# Reading a minibinder interface on a DUF4287 protein, mutation by mutation

The target is a DUF4287 domain-containing protein from Actinomycetes: MASKAASISTATGTDWTDWDAWLTAQGALTAPHAEIARLALQRVHDLGITTHAGNGKPFNDGWWSQTIAIEYGHQHGLREKGQLAAGDHAVTASKKVVGSLDELLERWCAVVSGREEFDGVALAAEPQVRSTEKWRYWRAKLADGSSVNVDISADRVAVQHAALGSAEDRERWRPFWKKLLAEL

The starting design is a minibinder of 67 residues: MSNLRELSDEEMERFIRRVAKAILSHPDATPEELVEFFKLWAETEEIFVSQGAALHFLEVVEEARNQ

Structure prediction before any mutation:
Amino acid sequence: MASKAASISTATGTDWTDWDAWLTAQGALTAPHAEIARLALQRVHDLGITTHAGNGKPFNDGWWSQTIAIEYGHQHGLREKGQLAAGDHAVTASKKVVGSLDELLERWCAVVSGREEFDGVALAAEPQVRSTEKWRYWRAKLADGSSVNVDISADRVAVQHAALGSAEDRERWRPFWKKLLAEL
Amino acid sequence: MSNLRELSDEEMERFIRRVAKAILSHPDATPEELVEFFKLWAETEEIFVSQGAALHFLEVVEEARNQ
Repeated sequence: MASKAASISTATGTDWTDWDAWLTAQGALTAPHAEIARLALQRVHDLGITTHAGNGKPFNDGWWSQTIAIEYGHQHGLREKGQLAAGDHAVTASKKVVGSLDELLERWCAVVSGREEFDGVALAAEPQVRSTEKWRYWRAKLADGSSVNVDISADRVAVQHAALGSAEDRERWRPFWKKLLAEL
Repeated sequence: MSNLRELSDEEMERFIRRVAKAILSHPDATPEELVEFFKLWAETEEIFVSQGAALHFLEVVEEARNQ
């Protein structure tokens, strides 16, 4: 969204152009987000930054290391989900549905039970169900290598279909999952 | 092959609230940007997060913003 370069410069006392050049020298252009954030955090510590240079308050190194890494990724056109080289795609959809964890899991399973395929893509294995005190999970792998992670909490069912090969696949799958969620 | 640890419910709630607290001192992100930030922070800490956890994170942030 809006650039954070000026805020980073003010907070760290180090110009954004110096951050950008330093990160690039460390190989950040080809690094996953997590590595960029770790590099930024290490440099915050190596520079001895313990207070916000603009207002003197304690420096939140977790926030600023993430903010630096995110800004670097935005300025260099890196993919924001940490899928820098391959560009794995995901689609998400959810629905608020009144019900307990077990009721919603049962309703979701009723919608998907007996299917050998989803939108023409076969299941690679039987879906797995897992339960915890606050969550119910339904997990499936499809033959194209993608995965479907369904999370159920009180009054909500959320779908994440990840490891998709393209943005076109993401747009194909979004209405499919919305249709299935509507059957709850 | 996964480097990401699955947290218990209690660990995930604590993680969600820690990230939410950090974000509240730095406002004006859209829900999409908040989810991106949360997932990237989780990845940096090698924590697996799914969409349900991300949506709960949004609820925690929005509740705190409306206080």

The site spans a helical region of the target and a neighboring stretch of β-sheet. The target's helices present W63, W64, Q66, T67 and I70, with H33 and A34 nearby. Its strands carry Y137, N149, D151, R156 and Q160, and a loop runs from T132 to W135. The binder starts with its second helix against the helical region and its third against the strands, while its first helix reaches from that loop to the target's W63.

All structures and binding effects described here come from computation, with no measurement behind them. Each variant is made from the best design so far, called the template, and compared with it.

## D9L/L55S

Combining D9L in the binder's first helix with L55S in its third gives a variant that underperforms in silico. In the template, D9 hydrogen bonds to the target's T132 and to the backbone of K134, while binder L55 rests against the target's R156.

Leucine's side chain cannot make those hydrogen bonds, and serine offers little surface for packing. Either loss could matter, but the variant has no reliable modelled placement to inspect. The starting design remains the template.

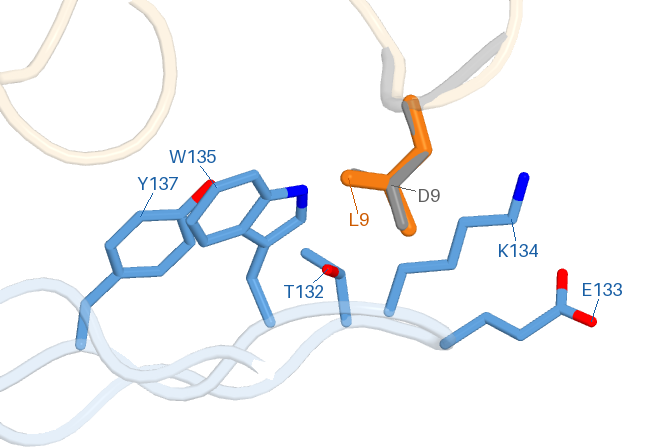
D9L laid onto the earlier design's pose, with the old side chain in gray, the new one in orange and target residues T132, E133, K134, W135 and Y137 in blue. Only one of the repeated predictions is pictured each time, with dashes for its possible hydrogen bonds; the description keeps to bonds found in a majority of the models.

## D9Y/L40Y

With D9Y in the first helix and L40Y in the second, the design underperforms the template. The binder's L40 normally sits against the target's H33 and I70, where a longer, polar-tipped tyrosine may be hard to fit. At position 9, a bulky ring replaces the small carboxylate that holds the target's loop.

The prediction settles on no dependable arrangement, so both explanations are inferences. Neither mutation is kept.

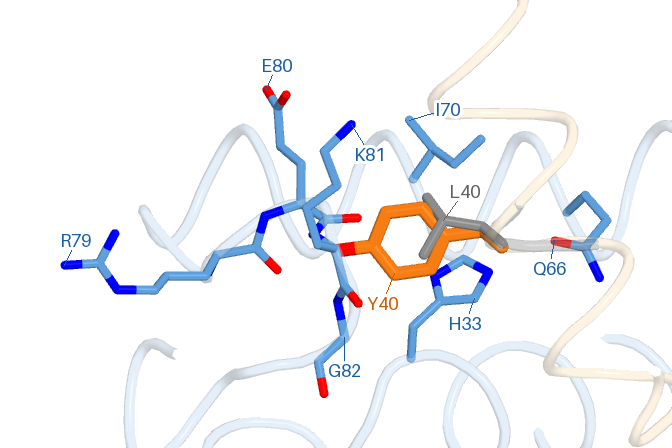
L40Y laid onto the earlier design's pose, near target residues including H33, Q66, I70 and R79.

## K39L

K39L, a single mutation in the second helix, underperforms in silico. The lysine hydrogen bonds to Q160 on a target strand, whereas the leucine only grazes the target's L84. The swap gives up a polar contact and gains almost no packing, which suggests that this position benefits from a long side chain with a hydrogen bond donor at its tip. K39 stays.

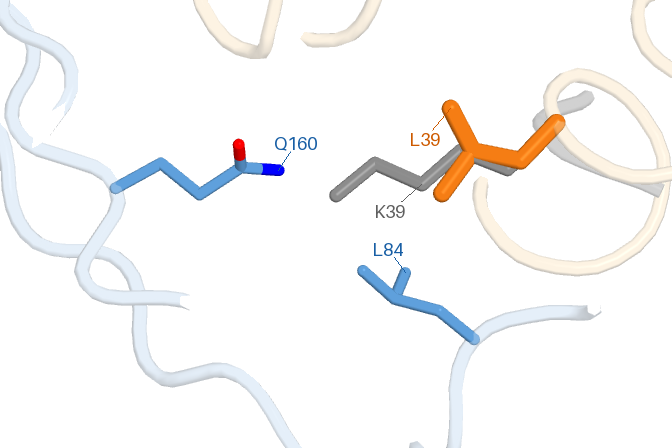
K39L with target residues L84 and Q160.

## F37N

Also in the second helix, F37N outperforms the template in silico. Phenylalanine lies against the target's W63, Q66 and I70. Asparagine still touches W63 and I70, and it adds a hydrogen bond to the target's T67. A smaller side chain may simply fit this partly polar surface more comfortably.

Other contacts adjust too. Binder L34 meets target W63, binder E33 forms a salt bridge with target K4, and binder D9 gains a hydrogen bond to the backbone of target E133. Binder T44 loses its contacts with target A37 and R38. F37N is carried forward.

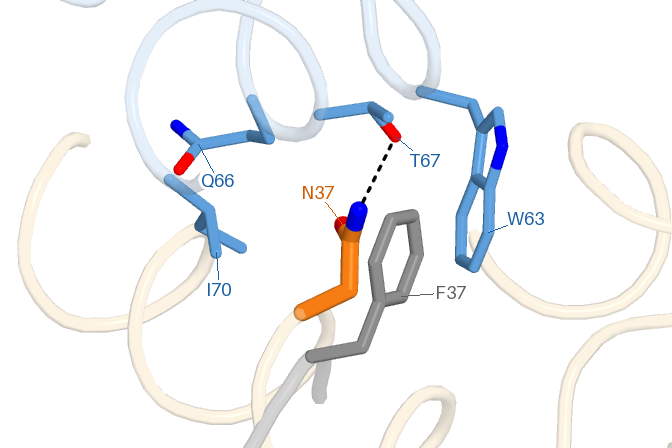
F37N with target residues W63, Q66, T67 and I70.

## D9W/N37R

The D9W/N37R variant underperforms the new template. Arginine at binder position 37 preserves the hydrogen bond to the target's T67 and the packing against W63 and I70. Tryptophan at position 9 finds the target's W135 but gives up aspartate's hydrogen bonds to T132, E133 and K134.

The binder also shifts, and its E6 and E36 lose contacts with the target's R139 and H74, respectively. Letting go of the loop is a plausible cost, though the larger arginine may contribute. Both mutations are dropped.

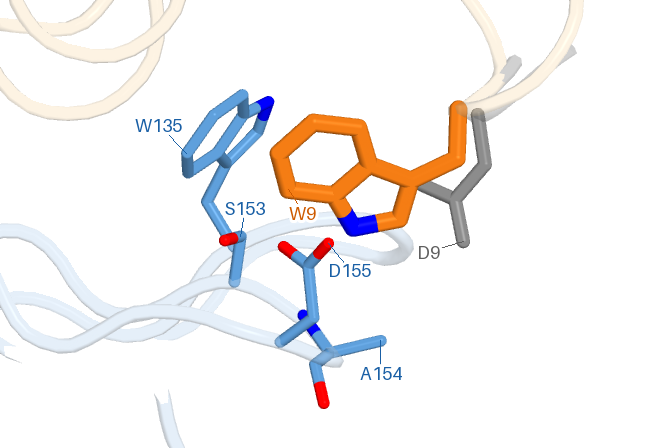
D9W with the old binder laid onto the new pose, near target residues W135, S153, A154 and D155.

## D9I/N37Y

At the same two positions, D9I/N37Y underperforms by a wide margin in silico. No trustworthy bound structure emerges, leaving only chemistry as a guide. Isoleucine cannot reproduce aspartate's hydrogen bonds to the target's loop, and tyrosine returns a large ring to the spot where phenylalanine fares worse than asparagine. The two effects cannot be separated here, and the template is unchanged.

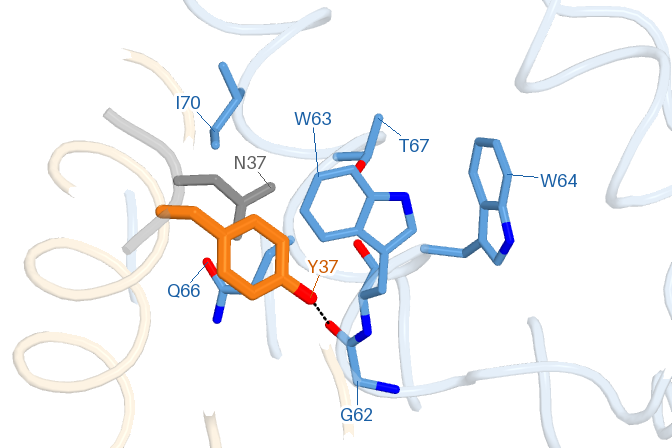
N37Y among target residues including W63, Q66, T67 and I70.

## A22N/A53H

Pairing A22N in the first helix with A53H in the third produces a variant that far outperforms the template in silico. Alanine at binder position 53 hardly reaches the target's W135 and D151. Histidine extends to pack against the target's W135 and Y137 and hydrogen bonds to Y137, a natural role for a ring that is both aromatic and polar.

At position 22, alanine's contact with the target's N60 gives way to a faint touch on P58. The contacts point to H53 as the likelier source of the gain, although it is not tested alone. Both mutations enter the template.

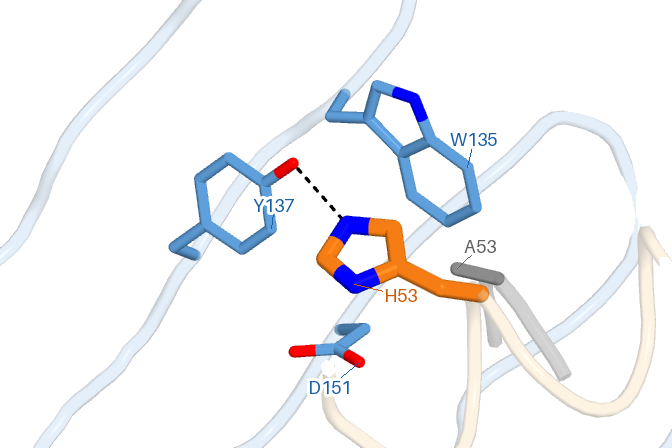
A53H with target residues W135, Y137 and D151.

## E36I/N37I

E36I/N37I places adjacent isoleucines in the second helix and performs about level with the template. Binder E36 packs against the target's I70 and forms a salt bridge with R79, while I36 merely brushes I70. Binder I37 keeps the packing on target W63 and I70 but loses asparagine's hydrogen bonds to T67 and the W63 backbone.

New hydrogen bonds, from binder N22 to the target's W63 backbone and from binder S25 to target N60, may compensate. The tie also suggests that modest size could matter more than polarity at position 37. The template retains E36 and N37.

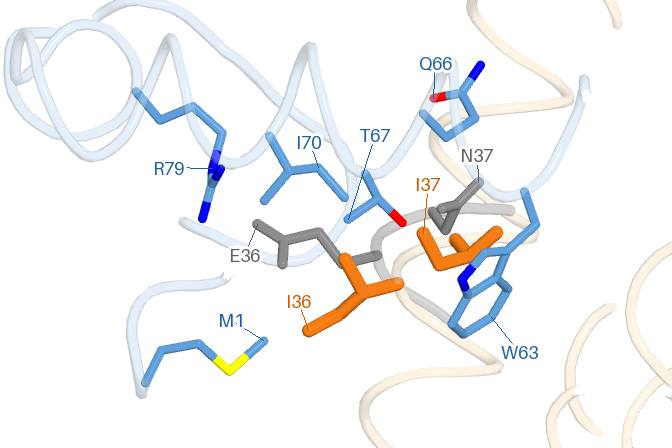
E36I/N37I with target residues M1, W63, Q66, T67, I70 and R79.

## I23V/F48W

I23V in the first helix and F48W in the loop before the third together make little difference in silico. Valine touches the target's W63 just as isoleucine does. Tryptophan keeps phenylalanine's contact with the target's N149 and extends to Y137.

Elsewhere, binder S25 gains a hydrogen bond to target N60, but the backbone of binder Q51 loses one to target D151, and binder D9 sits close to the like charge of target E133. Gains and losses may cancel, and neither mutation is adopted.

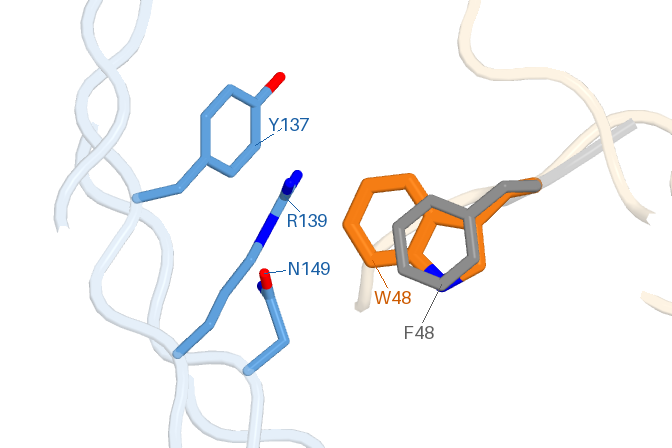
F48W with target residues Y137, R139 and N149.

## M1N

M1N changes the binder's first residue, and the variant roughly matches the template. Neither methionine nor asparagine makes a lasting contact with the target from this end of the chain, which fits the neutral result. The binder keeps its methionine.

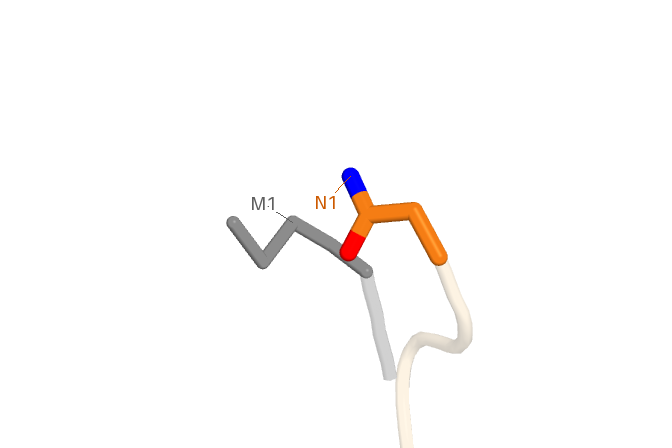
M1N on the binder, with no target residue close enough to be drawn.

## D9L

On its own, D9L underperforms the template severely in silico. The aspartate nestles against the target's loop, hydrogen bonding to T132 and to the backbone of E133 and K134. With leucine there, the binder can no longer be placed with confidence.

This variant isolates position 9. Leucine has a branched shape much like aspartate's but cannot accept hydrogen bonds, so the carboxylate is probably what counts. That reading also fits the variants carrying tyrosine, tryptophan or isoleucine here. D9 is retained.

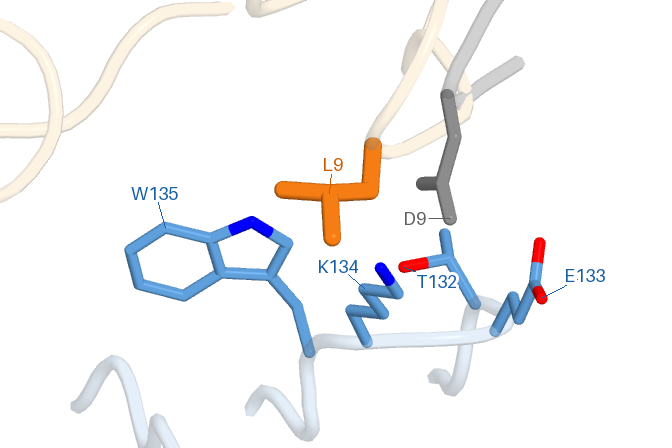
D9L with target residues T132, E133, K134 and W135.

## A29M/S50Y

A29M/S50Y alters the loops on either side of the second helix and comes out about even with the template. Binder position 29 only skims the target's W63, whichever residue it holds. At position 50, tyrosine exchanges serine's hydrogen bond to target D151 for broad packing across Y137, R139, N149, V150 and D151.

Meanwhile, the binder's second helix loses some of its contacts with the target's K4, W63 and I70. Covering more of the sheet brings no net predicted benefit in this pairing, and the template stands.

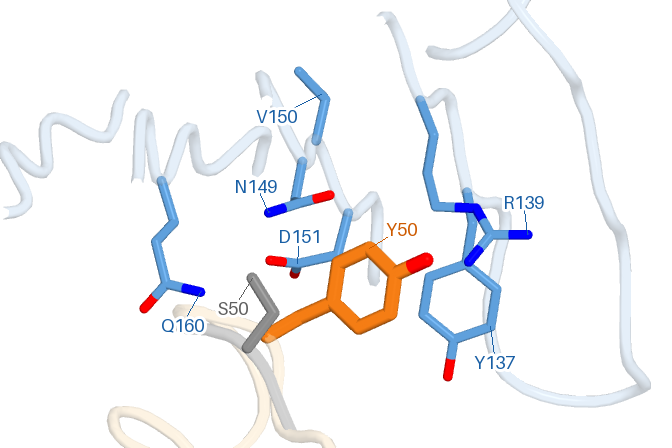
S50Y with target residues including Y137, R139, N149 and D151.

## N22A/I23S

In the first helix, N22A/I23S outperforms the template in silico. The restored alanine again rests on the target's N60, and serine at position 23 still touches the target's W63. Nearby, binder S25 packs against target N60 and hydrogen bonds to its backbone and to W64, although binder E33 loses its salt bridge with target K4.

Smaller side chains may let this end of the helix settle closer to the target. Neither mutation can take the credit alone, and both are carried forward.

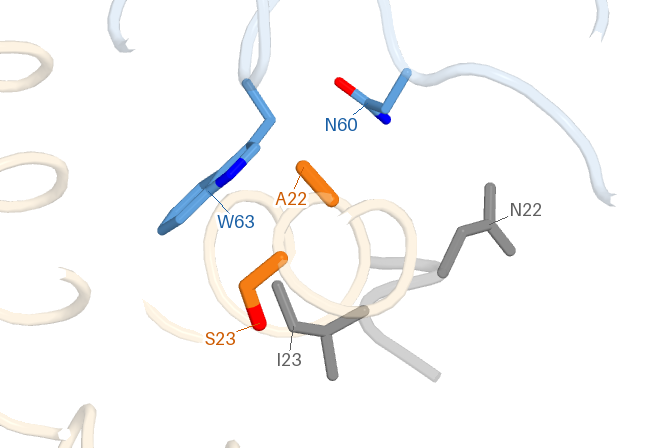
N22A/I23S with the old binder laid onto the new pose, beside target residues N60 and W63.

## H26D/N37L

H26D, in the loop after the first helix, joins N37L in a variant that performs on par with the template. Histidine contacts the target's W63 and W64 and hydrogen bonds to W63. Aspartate keeps the W63 packing and forms a salt bridge with the target's K4.

Leucine at binder position 37 lies against target W63, Q66 and I70 without asparagine's hydrogen bonds. As with isoleucine, a medium-sized nonpolar residue seems acceptable here, at least alongside its partner mutation. Neither change is kept.

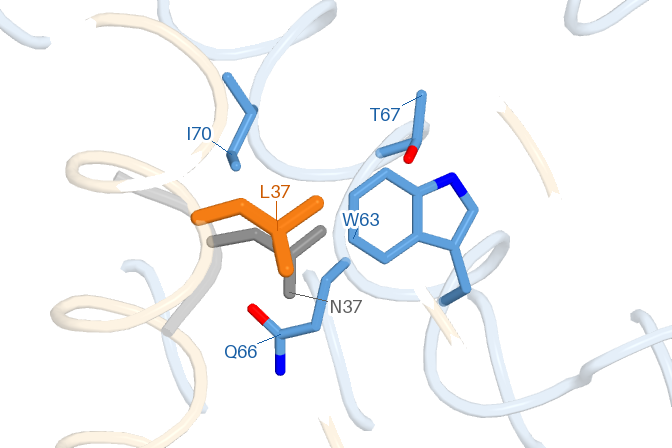
N37L with target residues W63, Q66, T67 and I70.

## E43I

With E43I in the second helix, performance in silico is essentially unchanged. Glutamate packs against the target's A85 and hydrogen bonds to its backbone, while isoleucine makes only glancing contact with the target's A86. Binder K39 and L40 also lose some packing, and the backbone of binder V49 gains a hydrogen bond to target Q160. The contacts do not clearly explain why the losses cost so little. E43 stays.

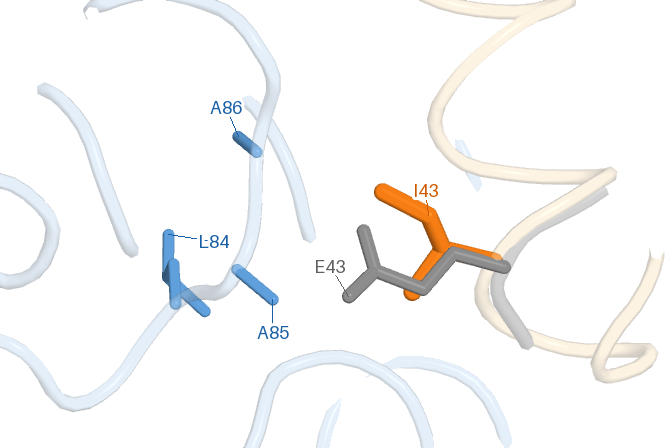
E43I with target residues L84, A85 and A86.

## The final design: I23S/F37N/A53H

The best design of the series is the template left by N22A/I23S: MSNLRELSDEEMERFIRRVAKASLSHPDATPEELVENFKLWAETEEIFVSQGHALHFLEVVEEARNQ

It differs from the start by I23S, F37N and A53H, since position 22 has returned to alanine. It far outperforms the starting design in silico, and its interface is predicted with confidence.

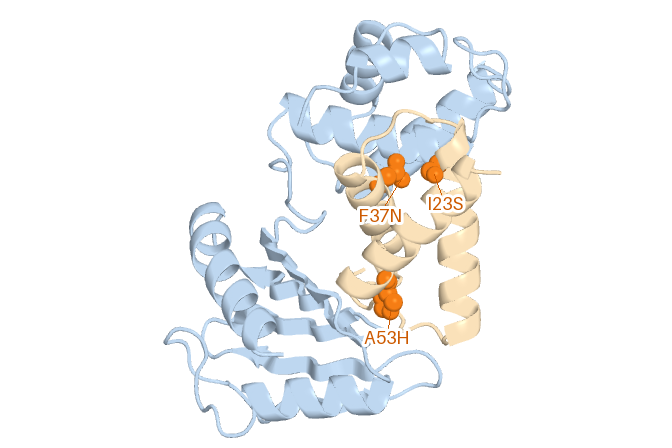
The whole final complex, with the target in pale blue, the binder in pale orange and the side chains that differ from the start as orange spheres.

## What this target wants from a binder

The predictions most clearly favor aspartate at binder position 9, hydrogen bonded to the target's loop from T132 to K134. Every variant with a hydrophobic or aromatic replacement there underperforms. They also favor lysine over leucine at position 39, within reach of the target's Q160. Histidine at position 53 appears to suit the target's W135 and Y137, though that evidence comes from a paired mutation.

Around the target's W63, the predictions favor compact side chains: alanine and serine together at binder positions 22 and 23, and asparagine at 37. Isoleucine and leucine are tolerated at 37 in the pairs tested, while designs with phenylalanine, tyrosine or arginine there fare worse. The binder's L40 and L55 supply packing against the target's I70 and R156, respectively, but are only changed alongside D9, so their own importance is uncertain.

Added bulk at binder positions 48 and 50 brings no evident gain. Overall, the predictions favor keeping the polar contacts at positions 9 and 39, offering a polar ring at 53 and avoiding large side chains at 37.